# Reshaping a nanobody against a large polyvalent protein associated domain

A phenylalanine sits on a strand in the middle of our binding site, and all three of the nanobody's binding loops gather around it. Nearby lie other aromatic rings, scattered charges and a helix lined with polar side chains. This surface belongs to a large polyvalent protein associated domain-containing protein from Anaerococcus, and our sequence may represent just one of its domains.

Here is the target: MTTLTTNYPYNNIVGKNYDKNLTTKEISKEVKKQAKKLYPEIKISARSEYNAIWINIKVKEENEETKEIRNNIQKLLNSYNYDKGDAMTDYFDSNFYGFVKLELI

And here is the starting nanobody: QVQLQESGGGLVQAGGSLRLSCAASGRIFRILLMGWYRQAPGKERELVATIIINGYIEYADSVRGRFTIARDNAKNTVYLQMNSLNPEDTAVYYCNAYAKTGRGLFPDDYWGQGTQVTVSS

The two are predicted to dock like this:
């Protein structure tokens, strides 16, 4: 099957919870709140500074379960973001840089 | 998929300096953040310094003014200049990167094997 498609030089990914009026501080607080609702026993911290959000999850070990938790919280964080890029110039434009990290204790 | 290789650690007298380097290699689409963490015996691993791809830098309070982080995006390399070292800086220093290995992929966390820094009094 041959399909003629119009390829744009830009790919726009907009998260379902994106809101241009939300600050990184508001987003970090909301993601932490939702993450605790999803994982009530989670040891989690969230902070924002400049255009970045850091979410740290304290775990006793890195395994399939804790990695899945990190990935789900990363997806939640990404749902407040967008990623617009120009594939021809390697230019990338996003609302913030979001980092979800497991922290071994 | 992404390998981090630290170098530059070693033994140094108090008041001295060391420069750590960390090169990232492998399947790299974009490195969003690079940084240094350290872990002393019996302590939790702690942040030392990070640098985001846009140039924003953060330091732990304990190293501010003595340590300088820099990155060379063309070489996918991060450096940590450590000045005015004291025995409390003794630790294994780990390189960290948050990187995407493909355009549509989530970033993931990558760690080096660590390099020992020992500061003698």
């Amino acid at each position: 099957m041959t399909t003629l498609t119009t390829n744009y030089p830009y790919n726009n990914i907009v998260g379902k919870n994106y809101d241009k009026n939300l600050t990184t501080k508001e987003i970090s607080k909301e993601v932490k709140k939702q993450a605790k609702k999803l994982y009530p026993e989670i040891k989690i911290s969230a902070r924002s500074e400049y255009n970045a959000i850091w979410i740290n999850i304290k775990v006793k070990e890195e395994n399939e379960e804790t990695k899945e938790i990190r990935n789900n919280i990363q997806k939640l964080l990404n749902s407040y973001n967008y990623d617009k890029g120009d594939a021809m110039t390697d230019y990338f434009d996003s609302n913030f840089y979001g980092f979800v990290k497991l922290e071994l204790i | 998929q992404v390998q981090l290789q630290e170098s530059g650690g070693g033994l140094v007298q108090a008041g001295g300096s060391l420069r750590l380097s960390c090169a990232a290699s492998g399947r790299i689409f974009r490195i969003l953040l690079m940084g240094w963490y350290r872990q002393a015996p019996g302590k939790e691993r702690e942040l030392v310094a990070t640098i985001i791809i846009n140039g924003y830098i953060e330091y732990a309070d304990s190293v501010r003014g003595r340590f300088t982080i820099a990155r060379d995006n063309a070489k996918n390399t991060v450096y940590l200049q450590m000045n005015s070292l004291n025995p409390e800086d003794t630790a294994v220093y780990y390189c960290n990167a948050y990187a995407k290995t493909g355009r549509g992929l989530f970033p993931d966390d990558y760690w080096g094997q660590g390099t020992q820094v020992t500061v003698s009094s």

Residues are numbered sequentially along each chain, without an antibody numbering scheme. All structures and effects on binding here are computational predictions, not measured or tested by experiment.

At the outset, the binder's L32, L33, I52 and Y98 surround that phenylalanine, target F99. CDR2 also reaches target R47, E49 and Y97, while CDR3 runs along the helix bearing target R70 and Q74. Each mutant is made from, and compared with, the best design so far, which we call the template.

## D109Y

We begin in CDR3 with D109Y, and the mutant ranks lower than the starting design. The aspartate lies against target K101 and forms a salt bridge with it. Tyrosine gives up that charge, which may matter, but the mutant cannot be placed reliably on the target, so we have no new contacts to explain the result. We keep the starting design.

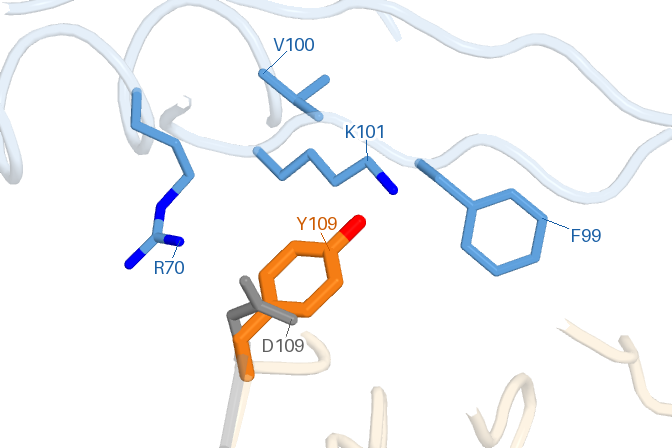
D109Y, with the old side chain in gray, the new one in orange, and target R70, F99, V100 and K101 in blue. Only one of the repeated predictions is pictured each time, with dashes for its possible hydrogen bonds; only those that persist from model to model count as bonds in the text.

## I53V

Shortening a CDR2 side chain with I53V leaves predicted affinity about the same. Valine rests against target Y97 just as isoleucine does, although binder L32 loses touch with target F99. The extra carbon seems dispensable, but removing it brings no gain, and the template stays.

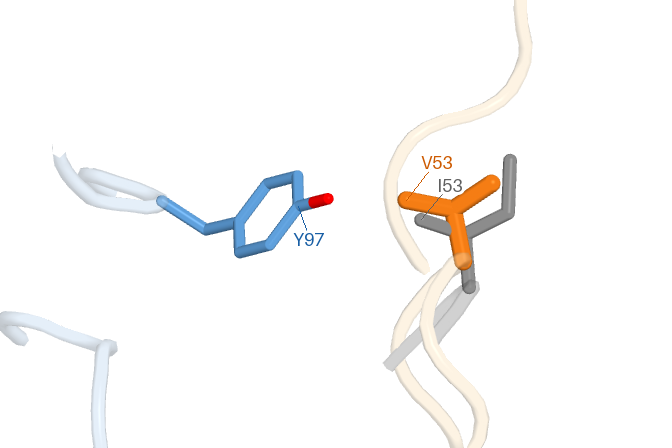
I53V beside target Y97.

## P107N

With P107N, in CDR3, predicted affinity rises sharply. Proline simply leans on target Q74, whereas asparagine hydrogen-bonds to Q74 and to the backbone of target G98.

The effects spread along the loop. Binder L105 now meets target I13, its backbone bonds to target N78, and binder Y98 gains a hydrogen bond to target K101, although binder D109 loses its salt bridge to that lysine. Proline restricts the backbone and cannot donate a hydrogen bond, so the gain plausibly reflects both new polar contacts and a better-seated loop. This mutant becomes the template.

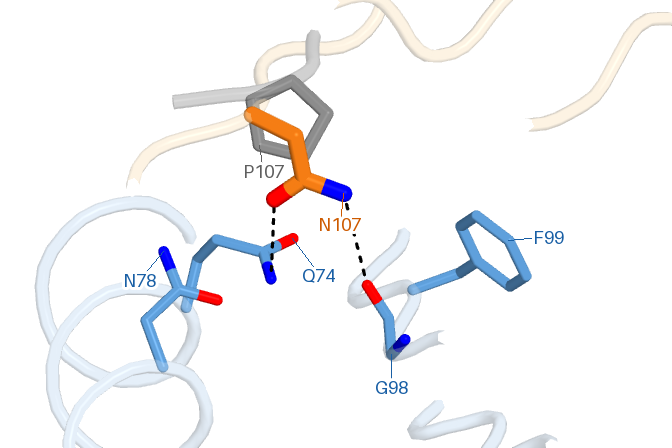
P107N with target Q74, N78, G98 and F99.

## L32F

In CDR1, L32F is expected to hurt. Leucine sits against target F99, while phenylalanine lies against target Y97 instead, and binder N54 loses its hydrogen bond to target N51. An aromatic patch does not always welcome another ring, and this one may be too bulky to fit without disturbing CDR2. We keep leucine.

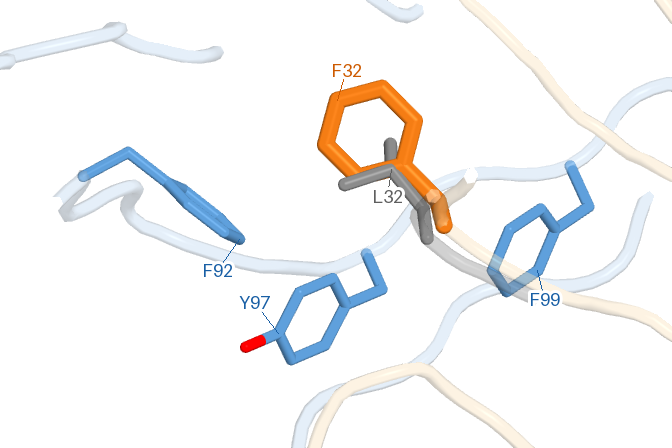
L32F among target F92, Y97 and F99.

## F29H and Y56T

Pairing F29H in CDR1 with Y56T in CDR2 gives a mutant that ranks about level with the template. Position 29 has no lasting contact with the target in either form. Binder Y56 hydrogen-bonds to target E49 and lies against both E49 and target W54, and threonine keeps none of this. The bond from binder N54 to target N51 also goes. The contacts do not explain why these losses cost so little, and neither substitution is carried forward.

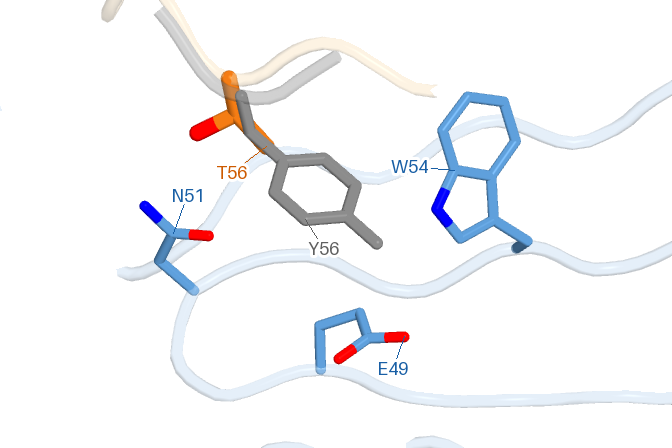
Y56T with target E49, N51 and W54.

## N107Q

Lengthening the CDR3 amide with N107Q makes no clear difference to the score. Glutamine keeps the hydrogen bond to the backbone of target G98 and drops the one to target Q74. This suggests that the Q74 bond is not the main reason asparagine outranks proline. Asparagine stays.

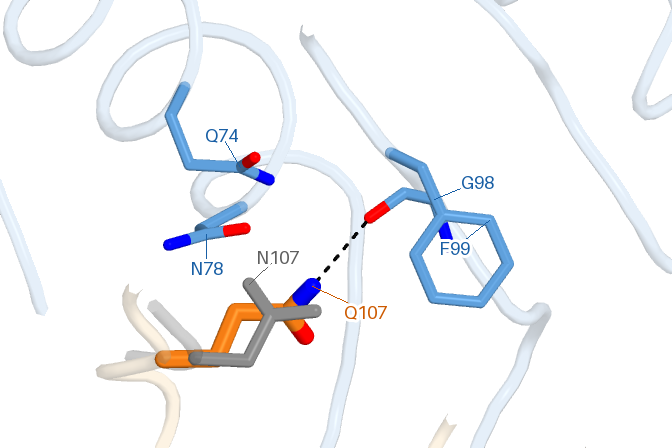
N107Q with target Q74, N78, G98 and F99.

## D108Y

Next door, D108Y is expected to bind about as well as the template. A salt bridge with target R70 gives way to glancing contact with target R70 and N71. Elsewhere, binder L105 gains contact with target D83, while binder N96 and Y98 lose some of their hold on target K101. The salt bridge appears expendable, or else its loss is offset. We retain aspartate.

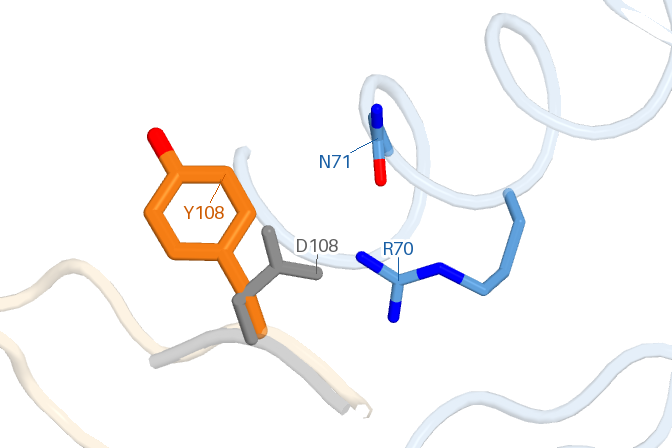
D108Y beside target R70 and N71.

## Y56M

Predicted affinity holds steady with Y56M in CDR2. Methionine gives up tyrosine's hydrogen bond to target E49 and its contact with target W54, and stretches across target E49, Y50 and A52. Together with the threonine mutant, this points to a tolerant position. The template is unchanged.

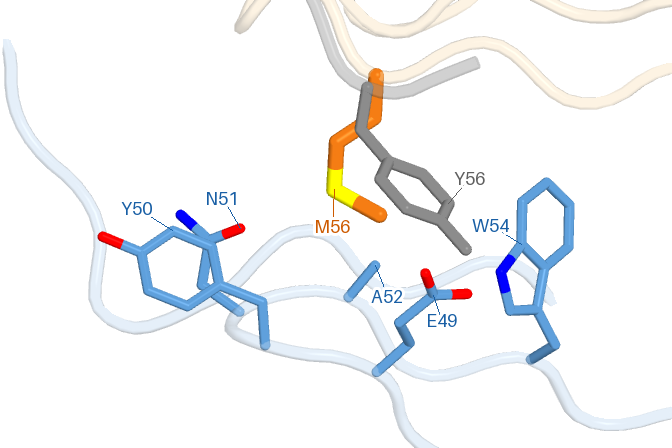
Y56M with target E49, Y50, N51, A52 and W54.

## Y98H

Near the base of CDR3, Y98H ranks higher. Tyrosine lies along target F99, V100 and K101, hydrogen-bonding to K101 and to the V100 backbone. Histidine lets go of V100 but keeps the rest. Meanwhile, the salt bridge of binder D109, which in this template goes to target R70, switches to target K101.

Position 98 itself gains no contact, so its own interactions do not explain the improvement. Perhaps the smaller ring leaves the lysine and its partners more room to settle. We carry H98 forward.

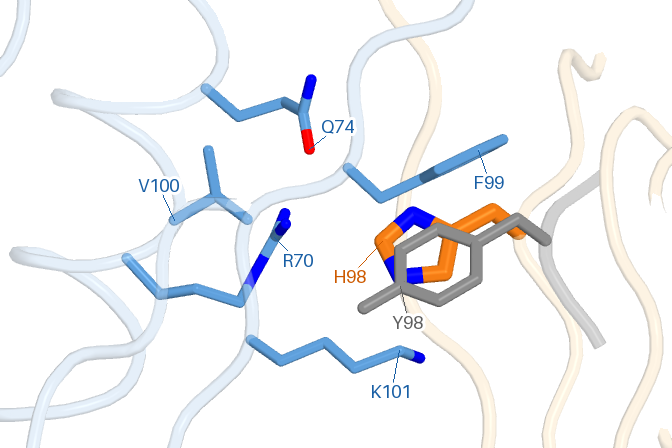
Y98H with target R70, Q74, F99, V100 and K101.

## R30N

The CDR1 mutant R30N is expected to be a weaker binder. In the current template, arginine forms a salt bridge with target D83 and rests against target F92. Asparagine reaches only target A87, and binder N107 also loses its hydrogen bond to target Q74. A long, positive side chain can serve an acid and an aromatic ring at once, which a short amide apparently cannot. Arginine stays.

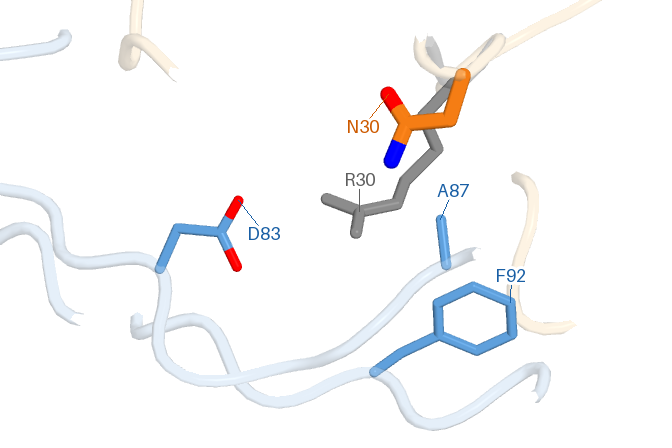
R30N with target D83, A87 and F92.

## I52R

With I52R in CDR2, predicted affinity falls steeply. Isoleucine nestles against target Y97 and F99. Arginine keeps Y97 and adds a salt bridge to target E49 and a hydrogen bond to target N51, but it leaves F99. Binder L32 also comes away from both rings, and binder N54 loses its own bond to N51. The likely lesson is that new polar contacts cannot repay the disruption of a hydrophobic cluster. We keep isoleucine.

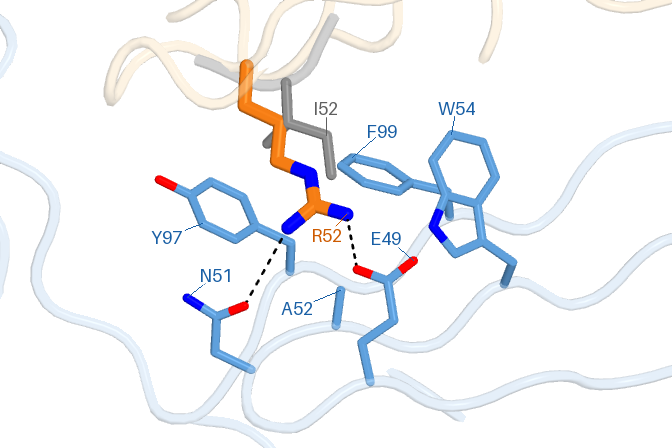
I52R among target E49, N51, A52, W54, Y97 and F99.

## R30D and I53L

Combining R30D in CDR1 with I53L in CDR2 is inferior by the score. Aspartate loses arginine's hold on target D83 and F92 and only grazes target D90. Leucine merely brushes target F92 and Y97, where isoleucine sits snugly. Binder R103 and G104 pick up interactions with target D83, evidently without making up the difference. An acid among acids seems a poor match, but we cannot divide the blame between the substitutions, and both are dropped.

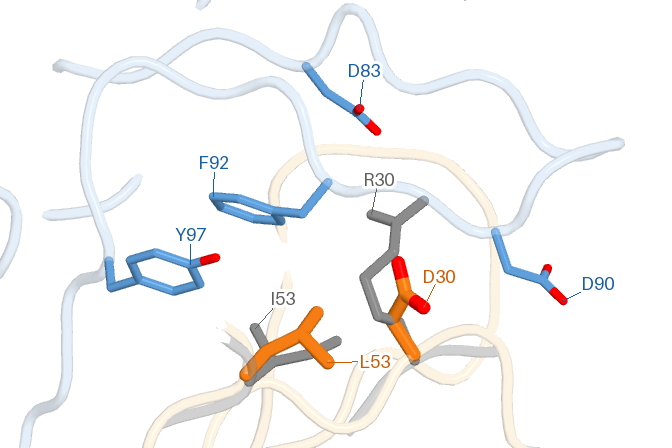
R30D and I53L with target D83, D90, F92 and Y97.

## I52V

I52V neither raises nor lowers the ranking appreciably. Valine preserves the contacts with target Y97 and F99 and also touches target W54, while binder N54 shifts its hydrogen bond from target N51 to the backbone of target Y50. Set beside the arginine mutant, this suggests that hydrophobic character matters more here than exact size. The template keeps I52.

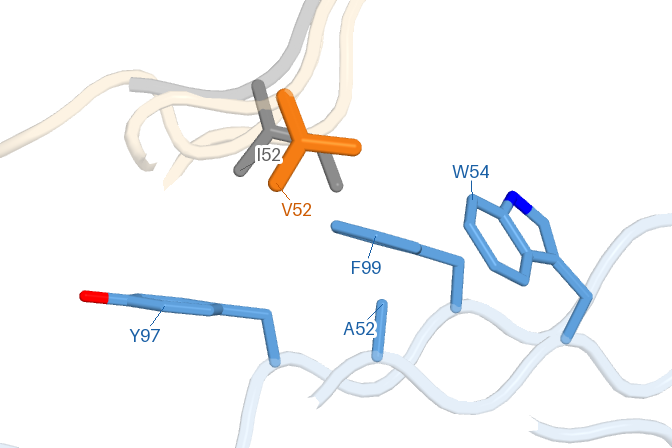
I52V among target A52, W54, Y97 and F99.

## R30H and L33I

Together, the CDR1 substitutions R30H and L33I rank far lower. Histidine touches target A87 and F92 but lacks the salt bridge to target D83. Isoleucine at 33 meets the same partners as leucine, target W54 and F99, although neighboring binder L32 loses target Y97. The missing bridge fits the other position 30 mutants, yet isoleucine's branching near the backbone could also disturb the loop. We cannot separate these effects, and we keep neither substitution.

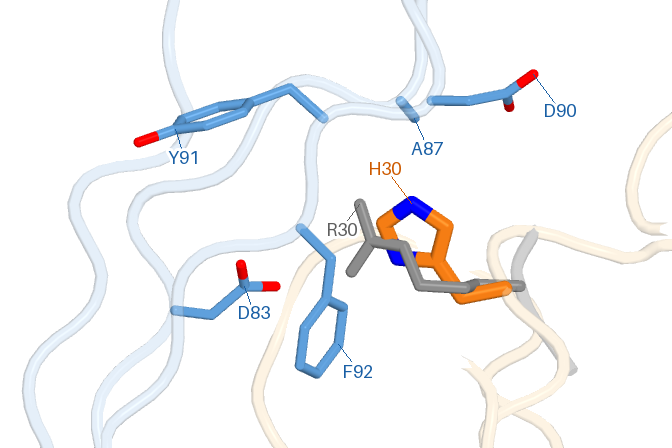
R30H with target D83, A87, D90, Y91 and F92.

## R103G and D109Y

In CDR3, R103G together with D109Y is expected to help. Glycine only skims target N11 and I13, where arginine rests on N11. At 109, aspartate touches target R70 and forms a salt bridge with target K101. Tyrosine instead spreads over target R70, V100 and K101 and hydrogen-bonds to the backbone of target L102. The long stems of arginine and lysine can make a good bed for a ring.

Recall that D109Y alone ranks lower in the starting design. Here it has N107, H98 and G103 for company, so its effect may depend on the surrounding loop. Neither substitution is tested alone on this template, so the credit belongs to the pair, and both go forward.

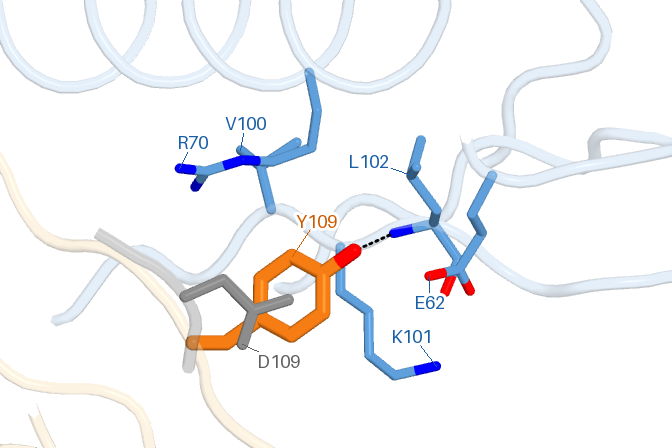
D109Y with target E62, R70, V100, K101 and L102.

## E58W

Predicted affinity falls with E58W in CDR2. Glutamate forms a salt bridge with target R47, despite sitting near the like charge of target E49. Tryptophan removes that repulsion, but it loses the bridge and hardly reaches E49. Farther off, binder R30 loses its bridge to target D83, and binder N107 parts from target Q74. On balance the acid seems worth having, and it stays.

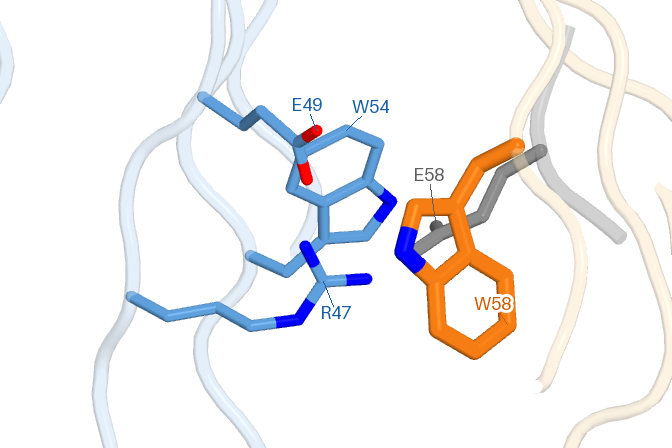
E58W with target R47, E49 and W54.

## N54G

Removing a CDR2 side chain with N54G leaves the ranking essentially where it is. Asparagine lies against target Y97, which glycine scarcely reaches. Binder I53 also loses target F92, and binder N107 loses a hydrogen bond to target N78. The asparagine seems to add little overall, but with no gain we leave it in place.

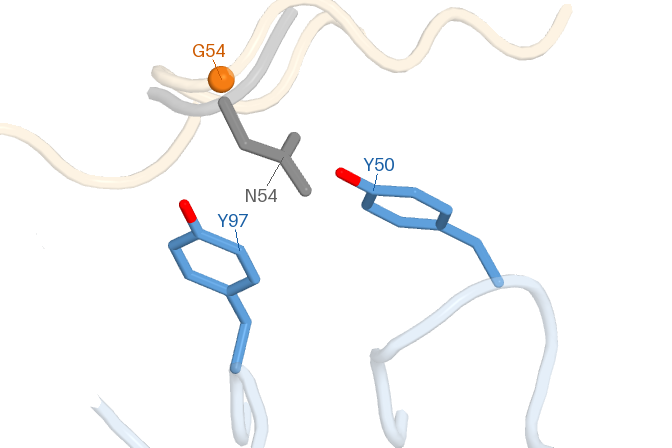
N54G beside target Y50 and Y97.

## L105R

The CDR3 mutant L105R is expected to bind more weakly. Leucine tucks in among target I13, N78, Y82 and D83, with its backbone hydrogen-bonded to N78. Arginine finds no stable partner, even with that aspartate in the pocket. The binder also loses the contacts from R30 to target D83, from I53 to target F92 and from F106 to target N71. The pocket probably suits a compact, nonpolar side chain, and we keep leucine.

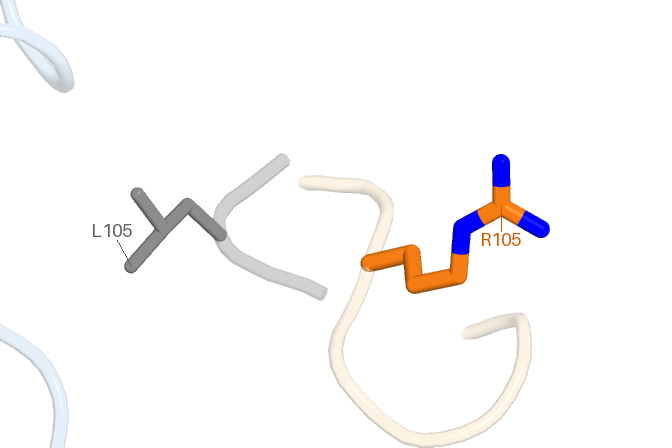
L105R, with the old binder laid onto the new pose and no target residue near enough to draw.

## P107N, Y98H, R103G and D109Y together

The best design overall carries these four substitutions, all in CDR3. It ranks far higher than the start, and its interface is modeled with confidence.

Here is its sequence: QVQLQESGGGLVQAGGSLRLSCAASGRIFRILLMGWYRQAPGKERELVATIIINGYIEYADSVRGRFTIARDNAKNTVYLQMNSLNPEDTAVYYCNAHAKTGGGLFNDYYWGQGTQVTVSS

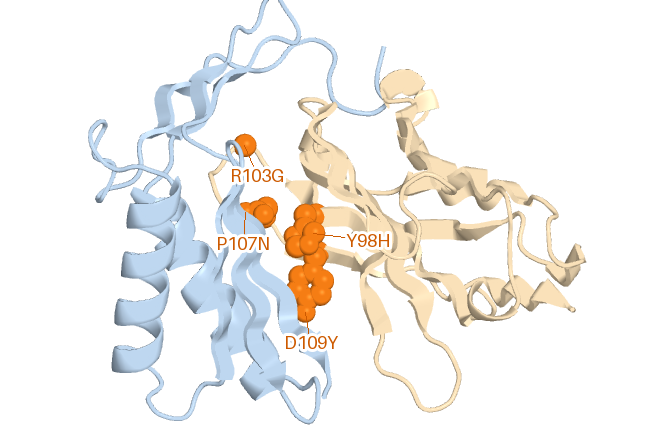
The whole final complex, with the target in pale blue, the binder in pale orange and the side chains that differ from the start as orange spheres.

So what does this target want from a binder? At the center, the predictions favor medium-sized aliphatic side chains against the target's aromatic rings. Binder L32, L33, I52 and I53 fill this role, with valine tolerated at 52 or 53. Around that core, they favor matched charges, with binder R30 facing target D83 and binder E58 facing target R47.

In CDR3, they favor histidine over tyrosine at 98, leucine in the pocket at 105, and an amide at 107 that reaches the backbone of target G98. In that setting, they also favor glycine at 103 paired with tyrosine at 109. Binder positions 29, 54, 56 and 108 appear more forgiving.

The predictions argue against a bulky ring at binder position 32 or 58, proline at 107, and giving up the arginine at 30. They also disfavor arginine in the nonpolar seats at 52 and 105, even when a target acid lies close by.